The target is an XRE family transcriptional regulator from Pseudomonadota, possibly a single domain of it. The site covers a helix end, the loop after it, the next helix and a neighboring patch. The binder is an antibody Fv, numbered sequentially along each chain. All structures and binding outcomes here were computed, and none was checked by experiment.

Target sequence: MSNAKKTPRQELAERLRGAREYLGLSQDEVAVAMQLSRPSVTLMESGGRKIEATELDRLAKLYRVSVEYLLSGREPEDTEPKQFAFLARAVKGLSESDVQEVARFAEFLKKSPK

Starting design: VH: QVQLQESGPGLVKPSETLSLTCTVSGGSISSSNYYWGWIRQPPGKGLEWIGSIHYDGRSEYNPSLKSRVTISVDTSKNQFSLKMNSMTAADTAVYYCARPDGSGLGPLIAILGGPLDYWGQGTLVTVSS VL: QSALTQPPSVSGAPGQRVAISCTGSSANIGLSDRVHWYQQLPRTAPKLLIYGNSNRPSGVPDRFSGSQSGTSASLVITGLQPEDEADYFCQSVDFSLLAAVFGTGTKVTVL

Co-folded model of the target and the binder:
Amino acid sequence: MSNAKKTPRQELAERLRGAREYLGLSQDEVAVAMQLSRPSVTLMESGGRKIEATELDRLAKLYRVSVEYLLSGREPEDTEPKQFAFLARAVKGLSESDVQEVARFAEFLKKSPK
Amino acid sequence: QVQLQESGPGLVKPSETLSLTCTVSGGSISSSNYYWGWIRQPPGKGLEWIGSIHYDGRSEYNPSLKSRVTISVDTSKNQFSLKMNSMTAADTAVYYCARPDGSGLGPLIAILGGPLDYWGQGTLVTVSS
Amino acid sequence: QSALTQPPSVSGAPGQRVAISCTGSSANIGLSDRVHWYQQLPRTAPKLLIYGNSNRPSGVPDRFSGSQSGTSASLVITGLQPEDEADYFCQSVDFSLLAAVFGTGTKVTVL
């Protein structure tokens, strides 16, 4: 089996699963909180479903994490609320494909030395 | 034995801010498994969860009250506190502090749904001009 | 409904069995959540009576038992005694609200 590169969509799916499991939530509980079916939550966590930008914002709020963390895997600094507000506003309202492009750019920045 | 005791004013004027403190004795507020919550009970009525906090600063609030409530912890005094802005007559109630037991629960389930194994004796807060 | 529904009152003679229902929804009790029960004696603070649907803390007599099925929970008191006269409240997490929610309360009267 070849070792395929993970897409931003697959990385987002993995971070969603991790955030849910960390909080101790079941997929059924997330489905109720999101007003979705349980299969929809399962597909989000496998990368089998597009996630609209408004859904991403709601998932971030539900999981008590930032949109930046979900998109890039990077934790916001606790002392930089303006920085988090800019990123949250920047991705709010974006299509799923545009969110994926933002996540790809964030991964590029993670590899850059300061 | 763990004991919780509320303190603060019994009378608050309309539109002013309520401040209550809960002092924990017989145990440490800095516990990984235990949380610290506020519940209120209007006279002759049922219980309403206000919010809960962990000593690390994580907090959750009743959505119906969230816009005007802040809960904080002071580990050096072994205390946690409630601040509720814009008080009205509908906020007249007995206010209790209590301890959710989060043992064996994930963090969100623990803070929202841990059983309240110790309660303070309660303090009546009346909102009157 | 924003709270768990309980009957306002139940009554029984000493020695009898009484049951208190706690009716919720698929957003709270129906998600196999842990239901807790509290006893509130007159002019006192609530006291944990049952946790995790059916567990008794130390010091709670075995005549108190709890159960959960579907979207409802039940507290049963067997061998009813005069000191059981109190208000009883259930508690659950509501996942639609992301909040702790209490039942409306039931006054138990011992005849």

At the start, heavy-chain P107 and L108 in CDR-H3 covered target Y22, L23 and L25, and heavy-chain E60 formed a salt bridge with target R64. Light-chain L31, F95 and L98 lay against target L25, D28, E29, V32 and L62. Each variant was compared with its parent, the best design up to that point.

Light-chain L98Y, in CDR-L3, was predicted to bind far more weakly than the parent. The leucine had rested on target L62, and the variant could not be placed reliably. A larger, rigid ring with a hydroxyl may fit this nonpolar spot poorly.

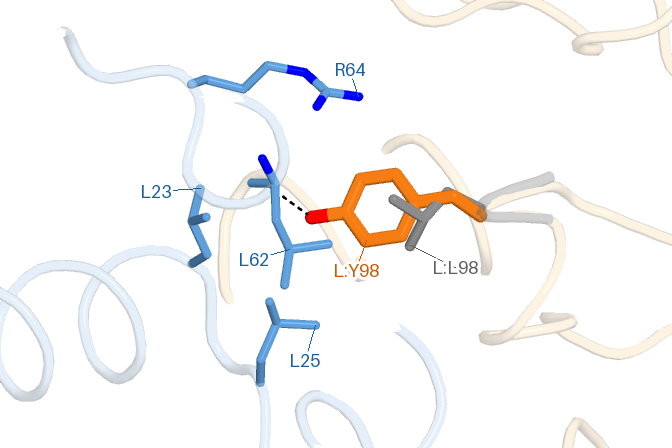
Light-chain L98Y near target L23, L25, L62 and R64, with the old side chain gray, the new one orange and target residues blue. Here and below, any dashes link polar atoms that lie close in one sampled model; the text goes by what most predictions agree on, which may be fewer bonds.

For heavy-chain L108F + heavy-chain I109L + light-chain F95Y, predicted binding favored the parent by a wide margin. L108 had covered target L23 and L25 and made a backbone hydrogen bond to L23, I109 had grazed the target, and F95 had met target L25 and E29. No dependable pose emerged, and no single mutation could be blamed.

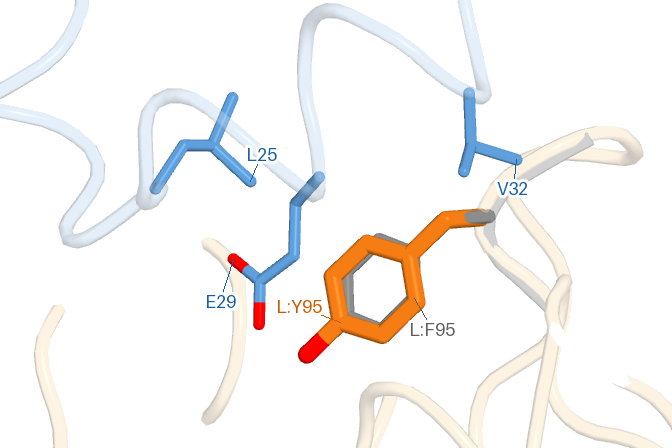
Light-chain F95Y with target L25, E29 and V32.

Heavy-chain L108I weakened the modelled interaction and left the pose uncertain. Isoleucine matches leucine in size, so the fit against target L23 and L25 may have been sensitive to shape.

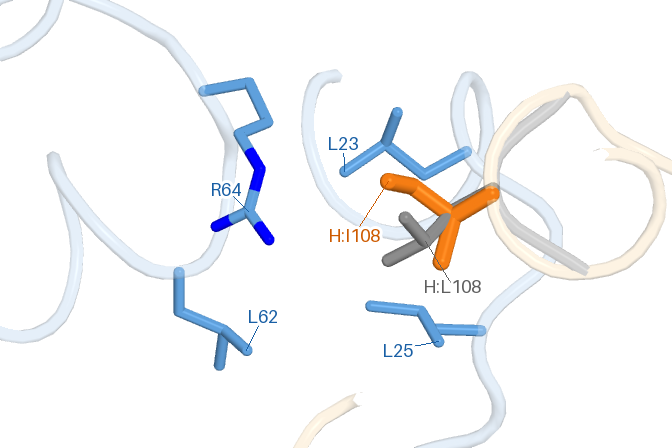
Heavy-chain L108I with target L23, L25, L62 and R64.

Bearing light-chain A27M in CDR-L1, the binder was expected to bind much less strongly. The alanine had only brushed target V32, and the variant had no reliable pose. There may have been little room for a long side chain.

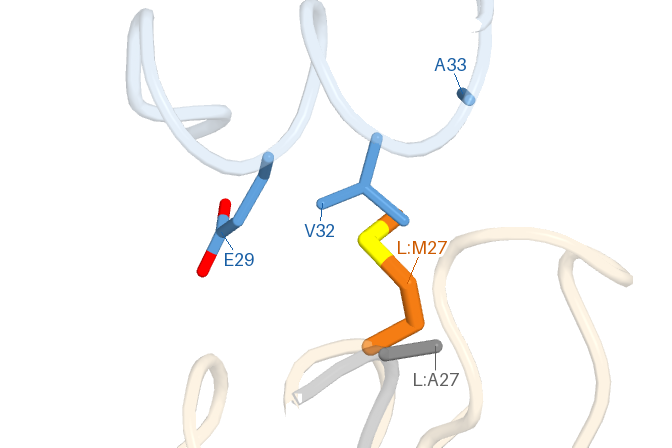
Light-chain A27M with target E29, V32 and A33.

Light-chain L31M, also in CDR-L1, was computed to bind more weakly than the parent. Leucine had lain across target D28, E29 and V32, whereas the methionine variant could not be positioned with confidence. Nonpolar character alone was apparently not enough here.

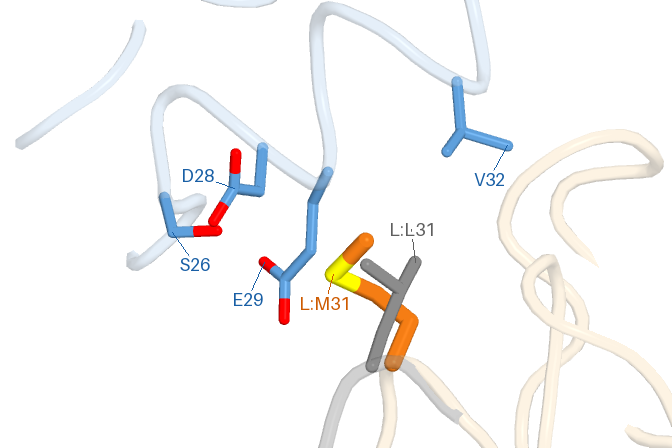
Light-chain L31M with target S26, D28, E29 and V32.

Between heavy-chain I109K and the parent, the predicted advantage went to the variant. Isoleucine had skimmed target L23, G24, L25 and E29. In a shifted pose, lysine formed a salt bridge with E29 and a hydrogen bond to the G24 backbone. Its long, positively charged side chain probably reached polar partners that isoleucine could not use. This variant became the parent.

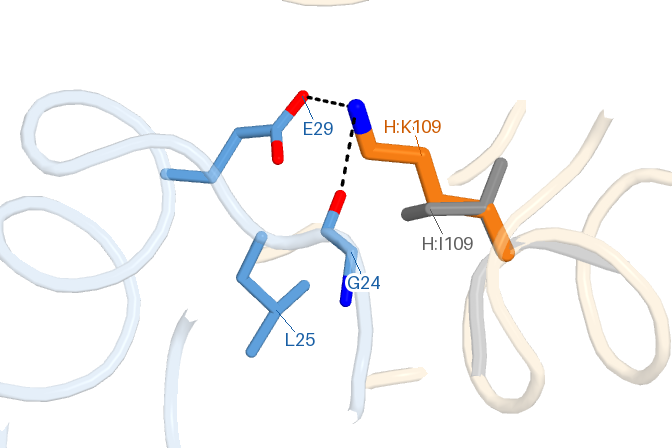
Heavy-chain I109K with target G24, L25 and E29.

Heavy-chain G104N + L108V strengthened the modelled interaction and was carried forward. Position 104 made no lasting contact before or after, and the smaller valine still covered target L23 and L25. The pose moved, so that heavy-chain S59 gained a backbone hydrogen bond to target R64 while heavy-chain P107 left target Y22. The gain could not be assigned to either mutation alone.

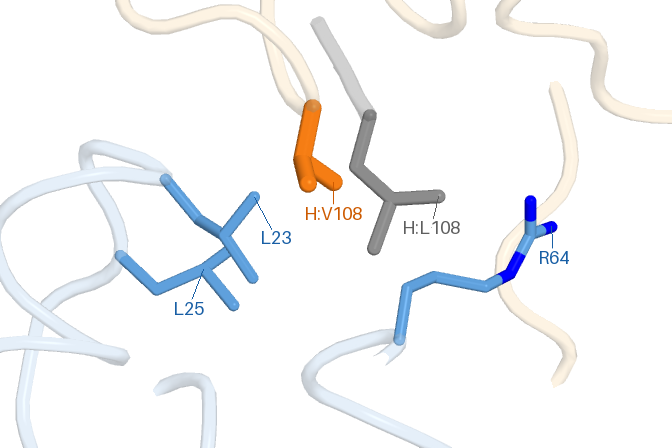
Heavy-chain L108V with target L23, L25 and R64.

With heavy-chain G106K in CDR-H3, the binder was predicted to bind less strongly. Lysine settled against target G24, which glycine had only grazed, but the pose changed. Packing was lost between heavy-chain P107 and target L23, heavy-chain K109 and target E29, and light-chain L31 and target D28. In this parent, those losses seem to have outweighed the new contact.

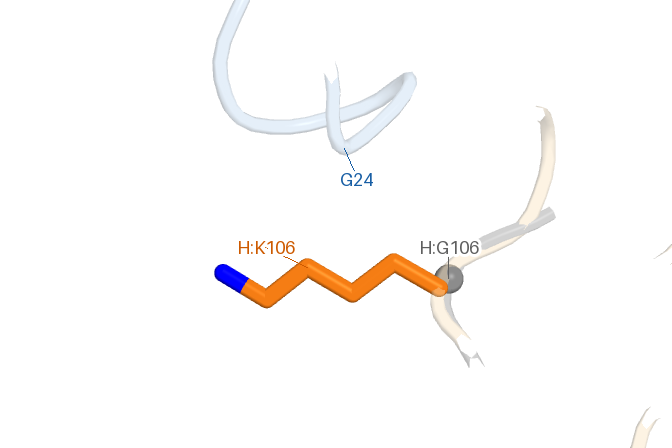
Heavy-chain G106K with target G24.

Heavy-chain E60Y + S103R + G106K was computed to bind more strongly and became the parent. In CDR-H2, tyrosine traded the salt bridge with target R64 for packing, which an aromatic ring can do well against arginine. K106 again met target G24, and position 103 still had no stable contact. As the pose shifted, light-chain F95 gained packing on target L25 and heavy-chain K109 lost its packing on target E29. Since G106K alone had been unfavorable, the benefit presumably depended on one or both accompanying mutations.

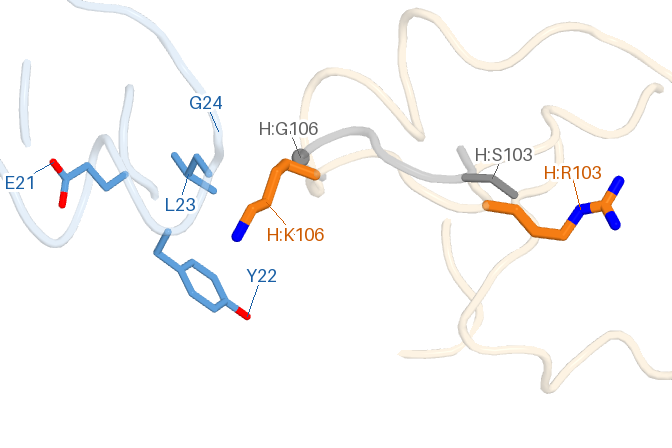
Heavy-chain G106K and S103R with target E21, Y22, L23 and G24.

For light-chain L31P, the prediction heavily favored the parent. Proline kept none of leucine's steady contacts with target D28, E29 and V32. It reaches less far and constrains the backbone, and either could have mattered.

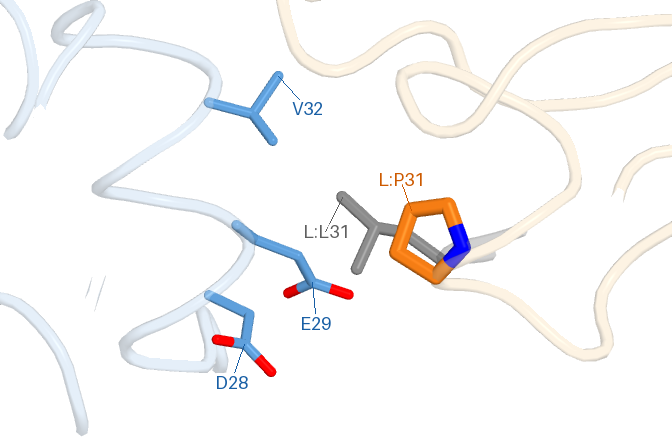
Light-chain L31P with target D28, E29 and V32.

Heavy-chain S59T + Y60D weakened the predicted interaction. Aspartate restored a salt bridge to target R64, but the ring packing went, and in the altered pose threonine only brushed R64, without serine's backbone hydrogen bond. A charge pair apparently did not make up for those losses.

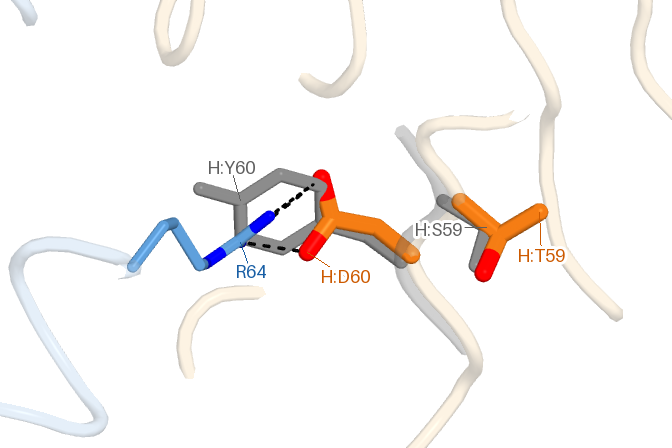
Heavy-chain S59T and Y60D with target R64.

Bearing heavy-chain R58F in CDR-H2, the binder was expected to bind more strongly, and the mutation was kept. Arginine had made no lasting contact, whereas phenylalanine lay against target L23, R64 and R89. The pose adjusted, adding a salt bridge from heavy-chain D56 to target R89 and packing of light-chain L98 on target A33. A neutral ring probably suited a patch flanked by arginines better than another positive charge did.

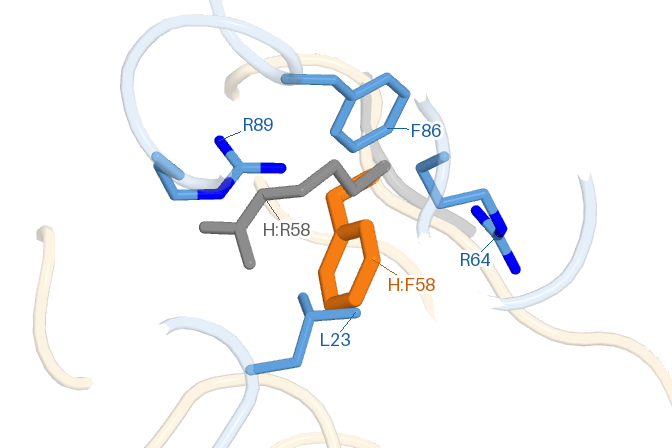
Heavy-chain R58F with target L23, R64, F86 and R89.

Light-chain L31F was predicted to bind more weakly than the parent. The ring touched target D28, E29 and V32 just as leucine had, but light-chain F95 lost contact with V32. The extra bulk may have crowded that neighbor.

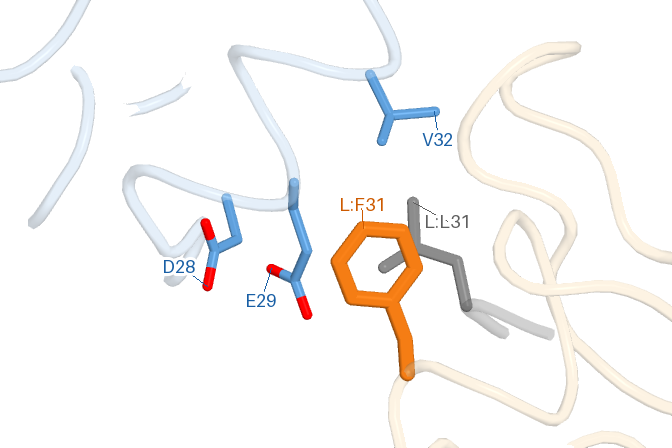
Light-chain L31F with target D28, E29 and V32.

Light-chain S96H, in CDR-L3, roughly tied with the parent in modelled binding. Serine had grazed target V32, and histidine instead leaned on target Q35. However, heavy-chain D56 and F58 both lost their hold on target R89, perhaps cancelling the gain. The parent was retained.

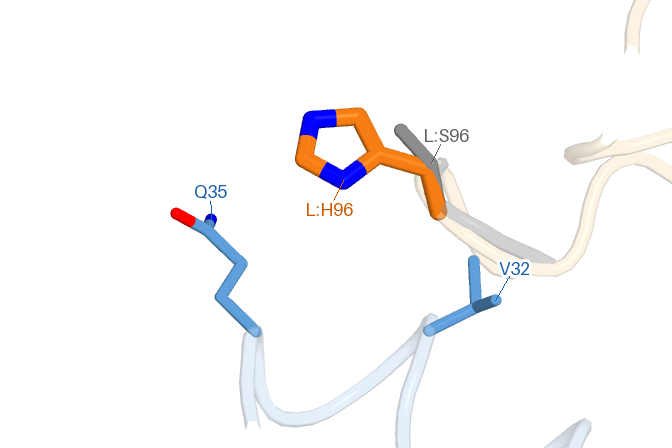
Light-chain S96H with target V32 and Q35.

Heavy-chain F58V + heavy-chain S59L + light-chain S96R weakened the computed interaction. R96 packed against target Q35 and hydrogen-bonded to it, and L59 kept the backbone bond to target R64. Valine, though, merely brushed R64 and no longer reached target L23 or R89. The heavy-chain D56 salt bridge and the light-chain L98 contact with target A33 also disappeared. Losing the ring was a plausible cause, although it was not tested alone.

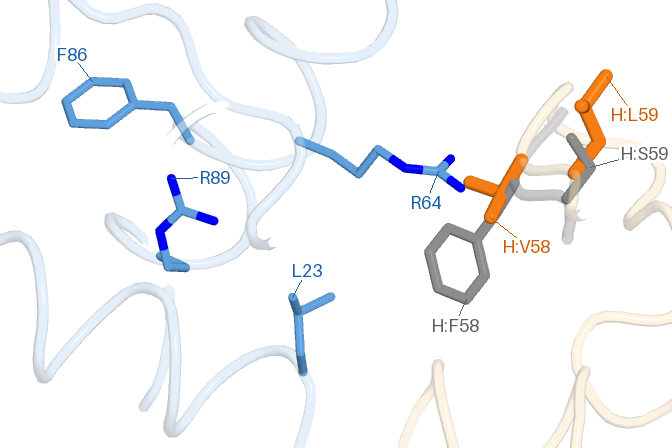
Heavy-chain F58V and S59L with target L23, R64, F86 and R89.

With light-chain S96Q, predicted binding was about unchanged, and the parent stayed. Glutamine made only glancing contact with target V32 and Q35, while light-chain F95 slipped off V32. Position 96 seemed peripheral to the interface.

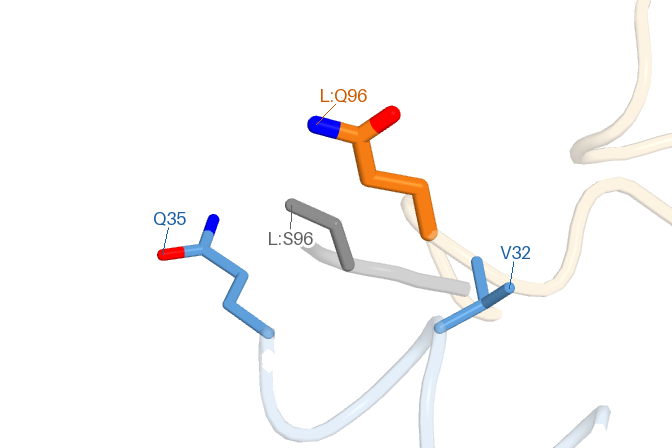
Light-chain S96Q with target V32 and Q35.

Heavy-chain S59G + light-chain F95Y + light-chain S96I was modelled as binding more weakly than the parent. Glycine kept the backbone bond to target R64. Tyrosine preserved the packing on target L25, E29 and V32 and added a hydrogen bond to E29, and isoleucine sat against V32. Elsewhere, heavy-chain F58 lost target R89 and light-chain L98 lost target A33. Those losses may have outweighed the local gains, but the mutation responsible was unclear.

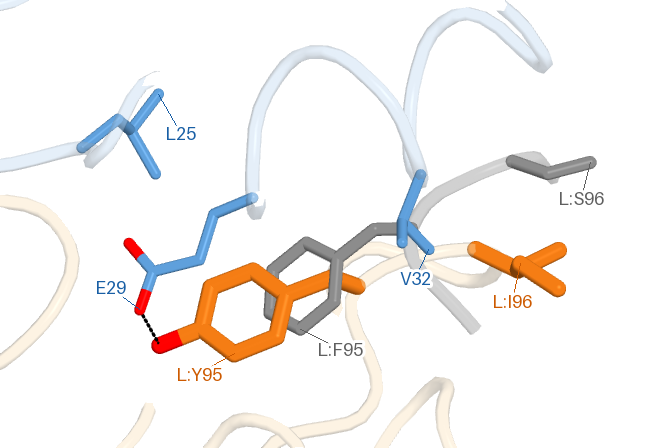
Light-chain F95Y and S96I with target L25, E29 and V32.

The best design overall was the variant that introduced heavy-chain R58F. It carried heavy-chain R58F + E60Y + S103R + G104N + G106K + L108V + I109K, with the light chain unchanged. It was predicted to bind far more strongly than the starting design, and its interface was modelled with confidence.

Final design: VH: QVQLQESGPGLVKPSETLSLTCTVSGGSISSSNYYWGWIRQPPGKGLEWIGSIHYDGFSYYNPSLKSRVTISVDTSKNQFSLKMNSMTAADTAVYYCARPDGRNLKPVKAILGGPLDYWGQGTLVTVSS VL: QSALTQPPSVSGAPGQRVAISCTGSSANIGLSDRVHWYQQLPRTAPKLLIYGNSNRPSGVPDRFSGSQSGTSASLVITGLQPEDEADYFCQSVDFSLLAAVFGTGTKVTVL

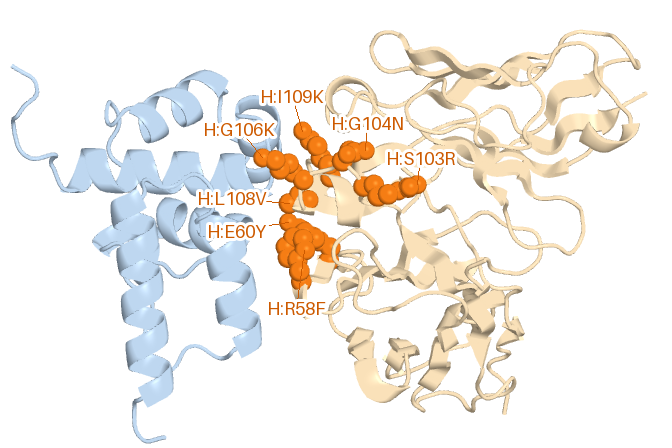
The final complex, with the target pale blue, the binder pale orange and side chains that differ from the start shown as orange spheres.

The predictions favored nonpolar cover for target L23 and L25, with polar partners around it. In CDR-H3, this meant heavy-chain P107 and a compact V108, whose backbone bonded to target L23, plus a long, positive K109 for target E29 and the G24 backbone. In CDR-H2, they favored aromatic rings at heavy-chain 58 and 60 against target R64, the backbone bond from heavy-chain 59 to that arginine, and acidic heavy-chain D56 opposite target R89. Heavy-chain V108 and Y60 were only gained within combinations, so their individual worth is less certain.

On the light chain, the predictions favored keeping L31 against target D28, E29 and V32, F95 against target L25, E29 and V32, and L98 against target A33 and L62. They argued against methionine at light-chain 27, methionine, proline or phenylalanine at light-chain 31, tyrosine at light-chain 98 and isoleucine at heavy-chain 108. Heavy-chain K106 was acceptable only alongside other mutations, and reaching for target Q35 from light-chain 96 brought no net gain. A new contact was best judged together with whatever it displaced elsewhere.